The target was the cytochrome bc1 complex Rieske iron-sulfur subunit from Propionibacteriaceae.

Target sequence: MSYVITRRSLLGGTGLAVAAVTGSSLLAGCSDTSGGSGSGGIPVKDVPVGSAYIQQNGDYVVIQPTAGHFRAFSRVCPHAGCKVNKVEGDNIVCPCHGSRYSVVDGSRVSGPTPRGLTEVPVKVDGKTLEVG

Starting nanobody, numbered sequentially along the chain: QVQLVETGGGLVQAGGSLRLSCVASGGTFSLIYMGWFRQAPGKERDFVAGILTDNGKTYYQDSVKGRFTISRDNAKNTVYLQMNSLKPEDTAVYYCKAVIVRYSDPARAHDVWGRGTLVTVSS

This is the structural model for those sequences.
Amino acid sequence: MSYVITRRSLLGGTGLAVAAVTGSSLLAGCSDTSGGSGSGGIPVKDVPVGSAYIQQNGDYVVIQPTAGHFRAFSRVCPHAGCKVNKVEGDNIVCPCHGSRYSVVDGSRVSGPTPRGLTEVPVKVDGKTLEVG
Amino acid sequence: QVQLVETGGGLVQAGGSLRLSCVASGGTFSLIYMGWFRQAPGKERDFVAGILTDNGKTYYQDSVKGRFTISRDNAKNTVYLQMNSLKPEDTAVYYCKAVIVRYSDPARAHDVWGRGTLVTVSS
């Protein structure tokens, strides 16, 4: 089963963000939303340039190979379904069998994986990224 | 619209060298990254080397480090792969890849692939 899921976290305490930002999407209706503290997507500032941001409590990894240019991927490693969990140098690493993926484009670098990470949609929305 | 053309493939004996070139052309785009992948028969495409256009940072698969060198000529939208100390296991079709941003979608990068050039390393 693919890990391609579409959901967003909401940042708590922002009642007014409702109208202008979310006109095209349901804040809670697109996916189940547990009682998490977040709202909106991933903050742009959390994604390092030339590297990756991995949602430790979520399903996605986001890269920014050059400033302002984002791509996102499922954390699910195509080899055996483990989730990638860290960045070592220029590689996104799966902990189970050591598959490695490029922070530039998510492609396979090494290890037993048969292919790169599965790309998912990403959209810049102000200072946040909507992923999935 | 955007096209990548690889040249420089061929037959070489083990221990020899080849230099691959790839030119990106066509359309209106910003070129972020160029790189090389290779595909041996029956296998997936595998990353070999890449270079960022803005700062020249290079990336290499571990098995080619010290043997392969990627370089660029940004004025010509061209990337080169110097392949030294070639081994039979380097035999593959080598594909150029570019990551571009089109002016019509400036926040999203896209992959473009070349048609490939065959490298055969005989023992």
């Amino acid at each position: 089963m693919s890990y391609v899921i579409t959901r967003r976290s909401l940042l708590g305490g922002t009642g007014l963000a409702v109208a202008a930002v979310t006109g095209s999407s349901l804040l809670a209706g697109c996916s189940d939303t547990s009682g998490g503290s977040g709202s909106g997507g991933i903050p742009v500032k959390d994604v390092p340039v030339g590297s990756a941001y991995i949602q430790q409590n979520g399903d996605y990894v986001v890269i920014q190979p050059t400033a302002g240019h984002f791509r996102a991927f499922s954390r699910v490693c195509p080899h055996a379904g483990c989730k990638v969990n860290k960045v070592e140098g220029d590689n996104i690493v799966c902990p189970c069998h050591g598959s490695r993926y490029s922070v530039v484009d998510g492609s396979r670098v090494s290890g037993p994986t048969p292919r790169g990470l599965t790309e998912v949609p990403v959209k810049v929305d102000g200072k946040t990224l909507e992923v999935g | 619209q955007v096209q990548l053309v690889e040249t420089g493939g061929g037959l070489v004996q083990a221990g020899g060298s080849l230099r691959l070139s790839c030119v990106a052309s066509g359309g209106t785009f910003s070129l972020i990254y160029m790189g090389w992948f290779r595909q041996a028969p029956g296998k997936e495409r595998d990353f070999v080397a890449g270079i960022l256009t803005d700062n020249g940072k290079t990336y290499y698969q571990d098995s080619v480090k010290g043997r392969f060198t990627i370089s660029r000529d940004n004025a010509k939208n061209t990337v080169y792969l110097q392949m030294n100390s070639l081994k039979p296991e380097d035999t593959a079709v080598y594909y150029c890849k570019a990551v571009i941003v089109r002016y019509s979608d400036p926040a999203r990068a896209h992959d473009v692939w070349g048609r490939g050039t065959l490298v055969t390393v005989s023992s």

All structures and outcomes below were computational predictions, not laboratory measurements.

## Variant 1: L52W, V101Q, P106T

Binder L52 (CDR2) grazed target P65, T66 and V104. In CDR3, V101 packed against target H69 and P106 brushed it. The predicted call on the three mutations was much worse binding. No reliable pose emerged, and no single mutation could be blamed.

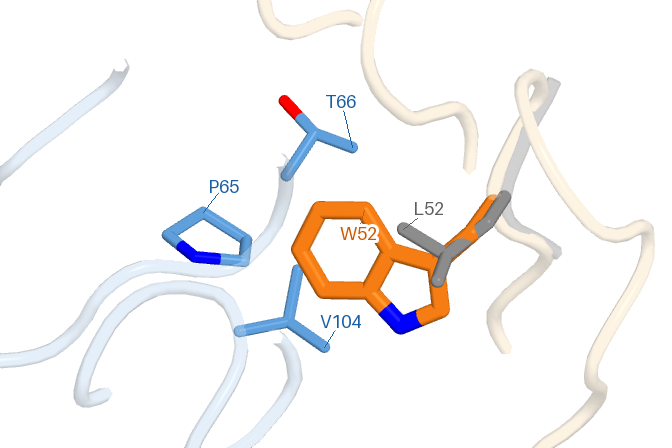
L52W overlaid on the earlier pose near target P65, T66 and V104, with the old side chain gray, the new one orange and target residues blue. Each close-up shows one of several predicted models, with close polar atoms joined by dashes; the text counts only contacts that most of the models share.

## Variant 2: L31N

Binder L31 (CDR1) made no stable target contact. Per the model, L31N probably enhanced recognition, and it became the running best. Asparagine made no stable contact either, leaving the gain unexplained.

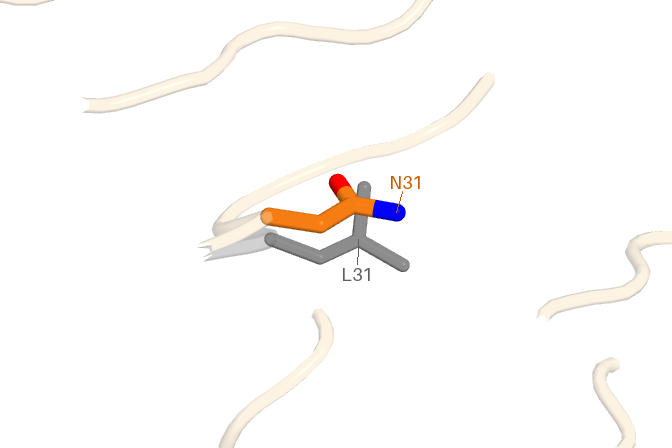
L31N, with no target residue close enough to draw.

## Variant 3: I32V

Binder I32 (CDR1) rested against target H69. Shortening it to valine reduced predicted binding. V32 touched both H69 and target T66, but the smaller side chain may have filled the space less well.

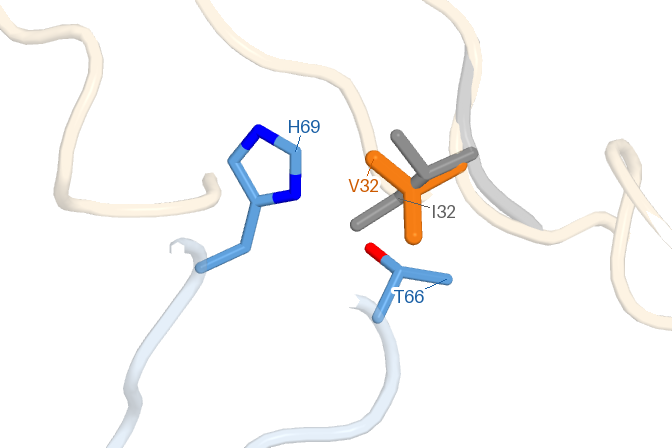
I32V with target T66 and H69.

## Variant 4: Y33R

Binder Y33 (CDR1) packed against target V104. Relative to the running best, Y33R gave a poorer predicted binder. Arginine kept that contact and formed a salt bridge with target D105, while binder I32, P106 and R108 gained contacts. These apparently did not compensate for losing tyrosine.

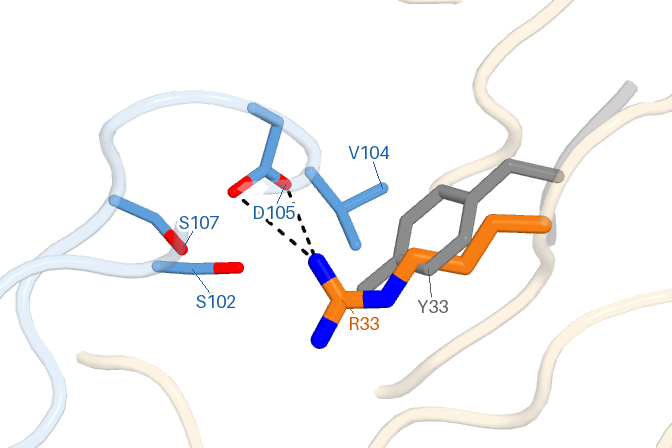
Y33R with target S102, V104, D105 and S107.

## Variant 5: A107R

Binder A107 (CDR3) lay against target V124. A107R was expected to weaken binding. Arginine still met V124, and binder Q61 gained a hydrogen bond to the target V109 backbone, but binder E44 lost its salt bridge with target R115. A long, charged side chain may have been ill suited to a nonpolar neighbor.

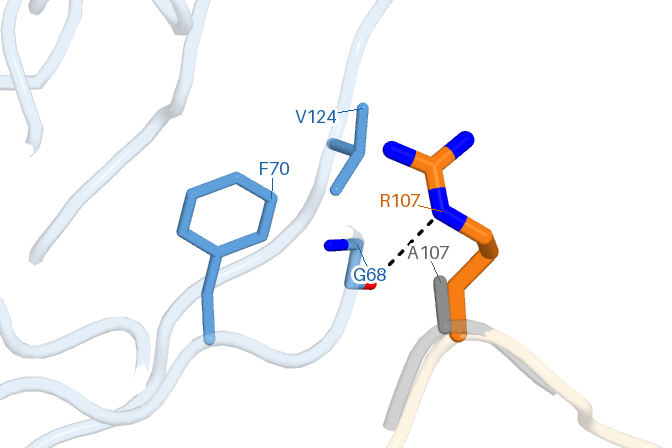
A107R with target G68, F70 and V124.

## Variant 6: Y33F

Y33F removed the hydroxyl from the binder ring lying on target V104. Against the running best, it ranked lower for predicted binding. Phenylalanine preserved the packing, which suggested a role for the hydroxyl that the contacts did not reveal.

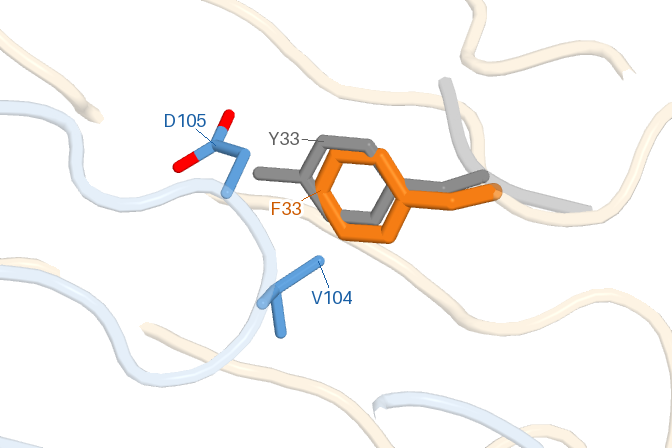
Y33F with target V104 and D105.

## Variant 7: I32V, Y59F, R108G

Binder I32 contacted target H69, Y59 (CDR2) packed against target D90 and V104, and binder R108 (CDR3) grazed target V122. The model's call on the combination was worse binding. V32 added target T66, F59 kept both partners, and G108 brushed target F70. I32V had been unfavorable alone and may have contributed.

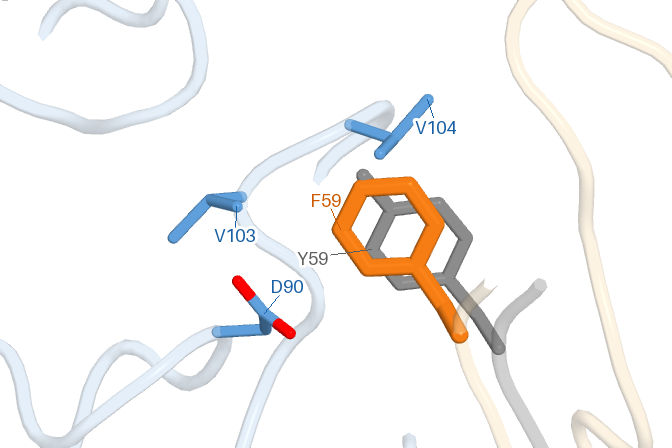
Y59F with target D90, V103 and V104.

## Variant 8: R108F

Binder R108 made only marginal contact with target V122. According to the model, R108F probably impaired recognition. Phenylalanine found no stable partner, so it may have added hydrophobic surface without burying it.

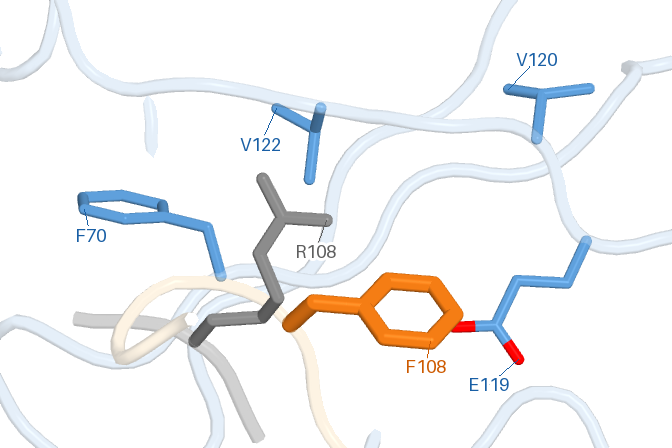
Binder R108F with target F70, E119, V120 and V122.

## Variant 9: D111W

Binder D111 (CDR3) formed a salt bridge with target R71 and sat near the like charge of target E119. Substituting tryptophan sharply reduced predicted binding. The complex could not be modelled reliably, plausibly because a bulky, neutral ring had replaced the charge partner of R71.

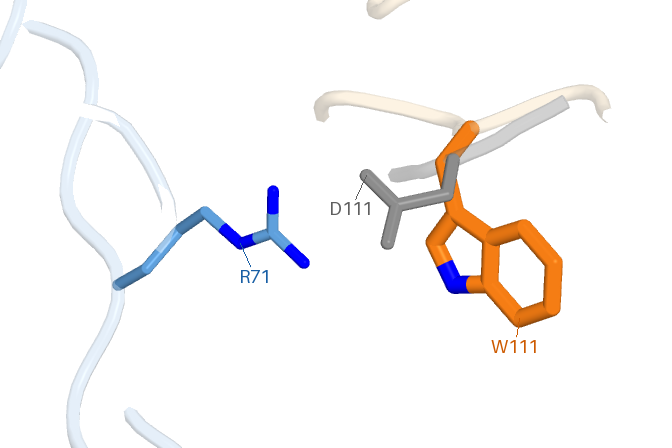
D111W overlaid on the earlier pose beside target R71.

## Variant 10: V101K

Binder V101 offered a nonpolar surface to target H69. Relative to the running best, V101K made a far poorer predicted binder, with no dependable pose. A positive charge may have been unwelcome beside H69 and the nearby target R71.

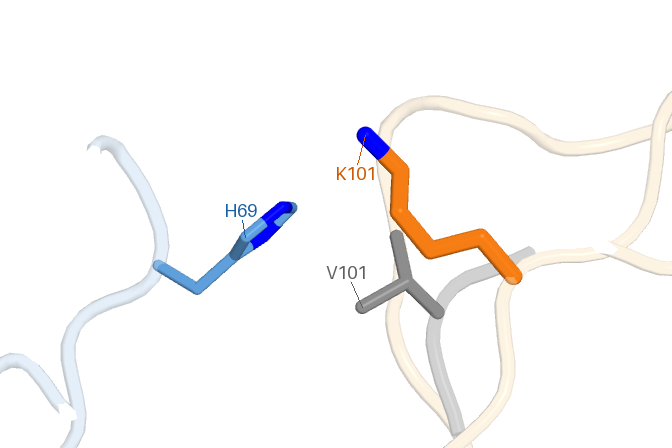
V101K with target H69.

## Variant 11: V101Y

V101Y put an aromatic ring in place of the binder valine touching target H69. It was expected to improve binding and became the running best, retaining L31N. Tyrosine packed against H69 and hydrogen-bonded to the target F70 backbone, probably suiting the site by combining an uncharged ring with a polar tip. The pose shifted, and in the binder framework F47 met target S107, Q61 met target V109, and D62 formed a backbone hydrogen bond with V109.

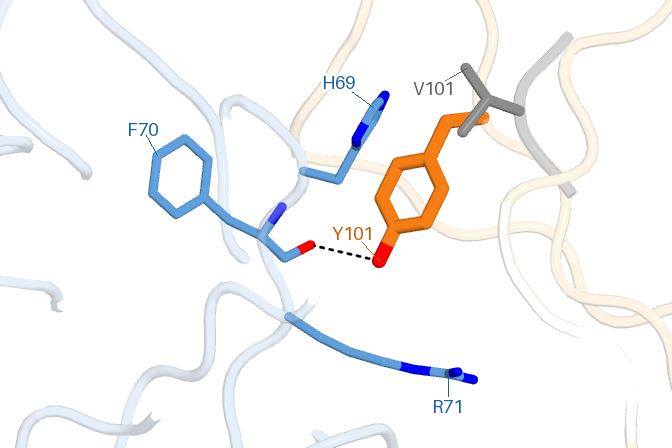
V101Y with target H69, F70 and R71.

## Variant 12: T28S, D54S, Y59F

Binder T28 (CDR1) had no stable contact, D54 (CDR2) grazed target T66, and Y59 lay against target D90 and V104. Benchmarked against the running best, this variant ranked far lower for predicted binding. The mutated positions kept their contact patterns, but the pose moved and binder Q61 left target V109. These changes did little to explain so large a drop.

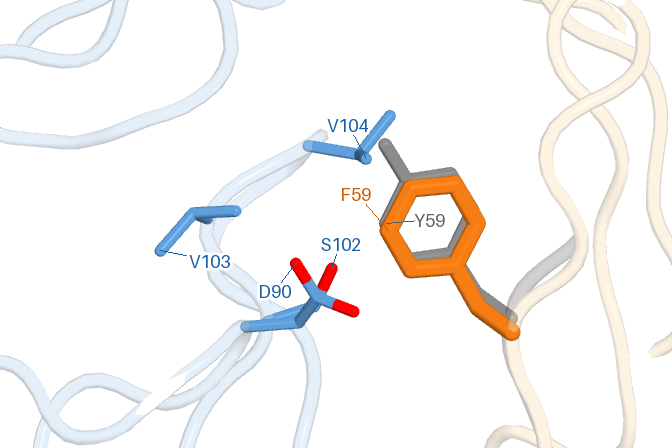
Y59F with target D90, S102, V103 and V104.

## Variant 13: Y33H

Y33H introduced a smaller, more polar ring where binder tyrosine covered target V104. The predicted call was much worse binding, and no reliable pose was found. Together with the arginine and phenylalanine results, this suggested that the site favored both tyrosine's ring and its hydroxyl.

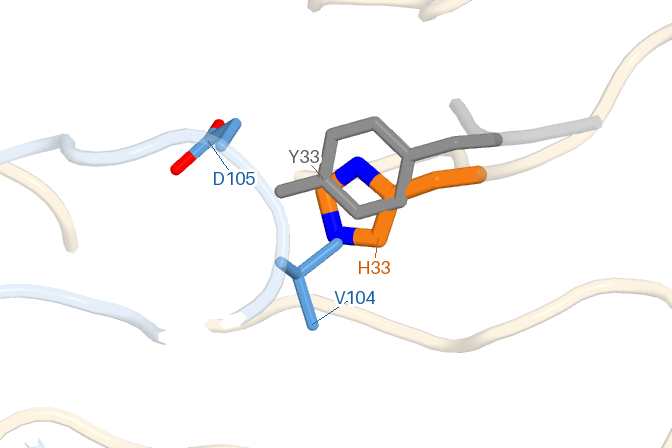
Y33H with target V104 and D105.

## Variant 14: D54S

Binder D54 only skimmed target T66. Per the model, D54S probably left recognition intact, and it was not adopted. Serine skimmed T66 too, while binder I32 gained contact with target P65. The charge at this peripheral position appeared dispensable.

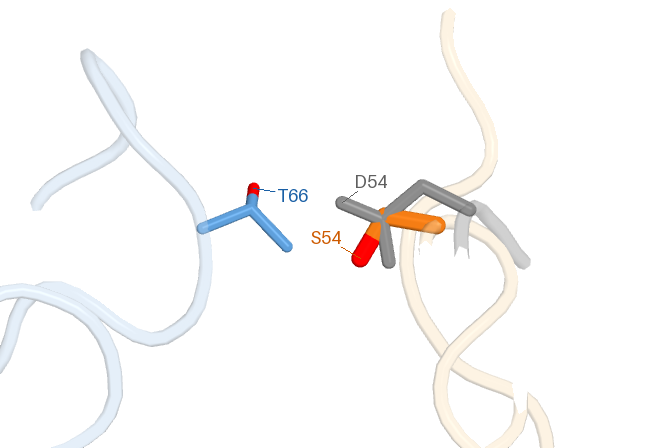
D54S with target T66.

## Variant 15: I32P, Y33W, Y101F

Binder I32 and Y101 packed against target H69, Y101 also bonded to the target F70 backbone, and Y33 covered target V104. Together, the three mutations greatly reduced predicted binding and yielded no credible pose. Proline could have distorted CDR1, tryptophan could have crowded V104, and phenylalanine lacked the hydroxyl, but these effects were not separable.

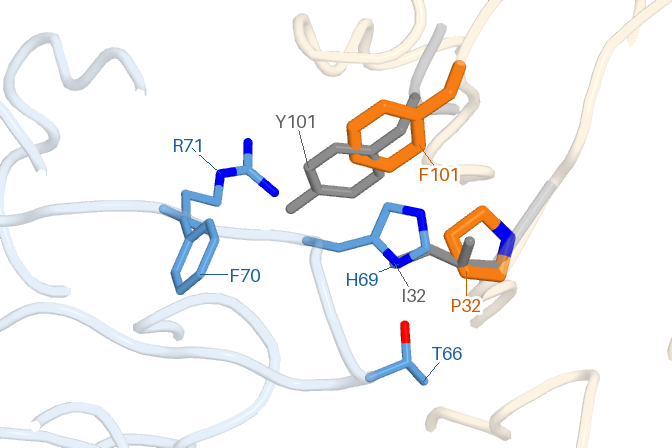
Y101F and I32P overlaid on the earlier pose with target T66, H69, F70 and R71.

## Variant 16: D54S, Y59F, Y103G

Binder D54 grazed target T66, Y59 contacted target D90 and V104, and Y103 (CDR3) had no stable partner. Relative to the running best, the combination gave a better predicted binder, and all three mutations were carried forward.

The mutated positions kept their contact patterns, but the pose shifted. Binder L52 packed against target V104, and P106 against target G68, with a backbone hydrogen bond to target H69. Binder Y101 lost its packing with H69, A109 left target R71, and D111 moved away from the like charge of target E119. Glycine may have let CDR3 settle differently, although Y103G was never tested alone.

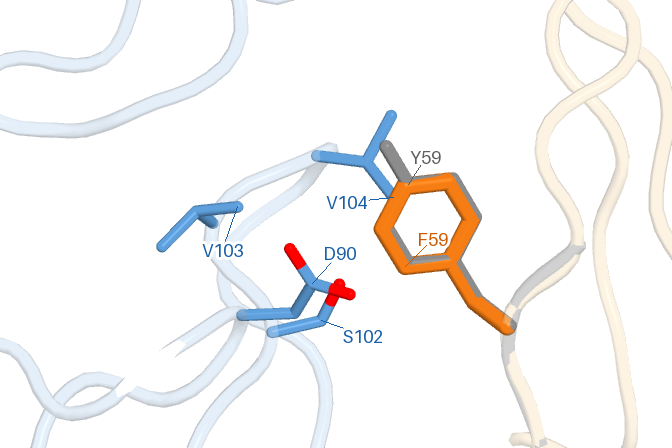
Y59F with target D90, S102, V103 and V104, with the old binder overlaid on the new pose.

## Variant 17: T28S, S30T, L52I

Binder T28 and S30 (CDR1) lacked stable contacts, while L52 rested on target V104. The mutations were expected to leave binding about as it was and were not kept. S28 remained unengaged, T30 brushed target H69, and I52 reached target T66 as well as V104. In the shifted pose, gains such as binder Y101 returning to H69 may have been offset by losses, including the salt bridge from binder E44 to target R115.

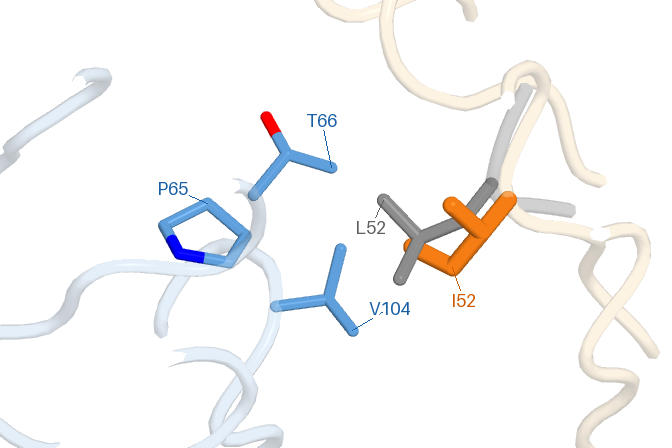
L52I with target P65, T66 and V104.

## Variant 18: F29V

Binder F29 (CDR1) had no stable target contact. Against the running best, F29V ranked far lower for predicted binding. Valine was also unengaged, but the pose changed. Binder Y101 and A109 regained target H69 and R71, respectively, while I32 lost target T66 and P106 lost target G68 and H69. F29 may have supported the shape of CDR1 from within.

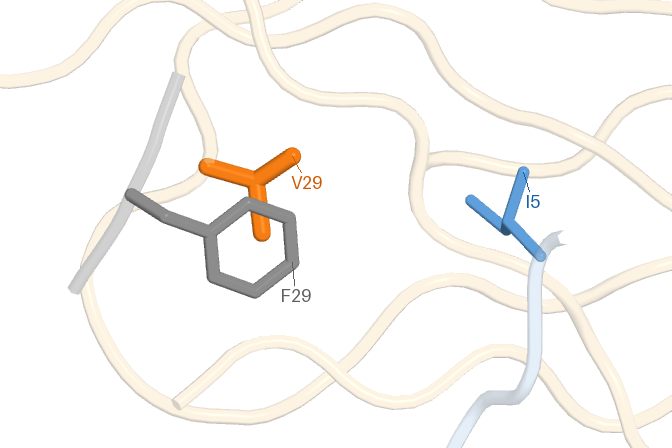
F29V with target I5.

## Final design

Variant 16 was the best overall, carrying L31N, D54S, Y59F, V101Y and Y103G. Its predicted binding was far better than that of the starting nanobody, and its interface was modelled with confidence.

Final sequence: QVQLVETGGGLVQAGGSLRLSCVASGGTFSNIYMGWFRQAPGKERDFVAGILTSNGKTFYQDSVKGRFTISRDNAKNTVYLQMNSLKPEDTAVYYCKAVIYRGSDPARAHDVWGRGTLVTVSS

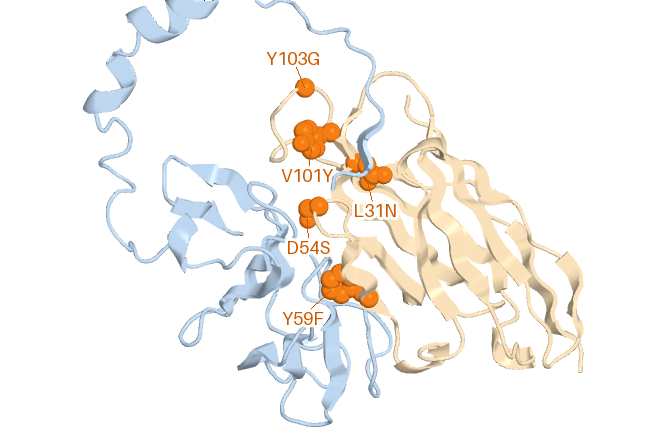
The final complex, with the target pale blue, the binder pale orange and side chains that differ from the start as orange spheres.

## What the predictions favored

The models favored largely nonpolar packing at two target patches. Binder Y33, L52 and F59 covered V104, while binder I32, V99, P106 and A109 surrounded H69. Tyrosine was preferred at binder position 33 and isoleucine at 32. At 101, tyrosine outperformed valine and lysine, although its packing against H69 did not persist. Binder F37, F47, Q61 and D62 extended the interface over target S107, V109 and S110.

Complementary charges completed the surface. Acidic binder D111, D46 and E44 paired with target R71, R108 and R115, and basic binder K57 and K97 with target D90 and D105, respectively. Of these binder residues, only D111 was tested.

The predictions argued against new positive charges at binder positions 33, 101 and 107, aromatic replacements for binder R108 or D111, and shrinking I32 or F29. Away from the contacts, they favored asparagine at binder position 31 and retaining phenylalanine at 29.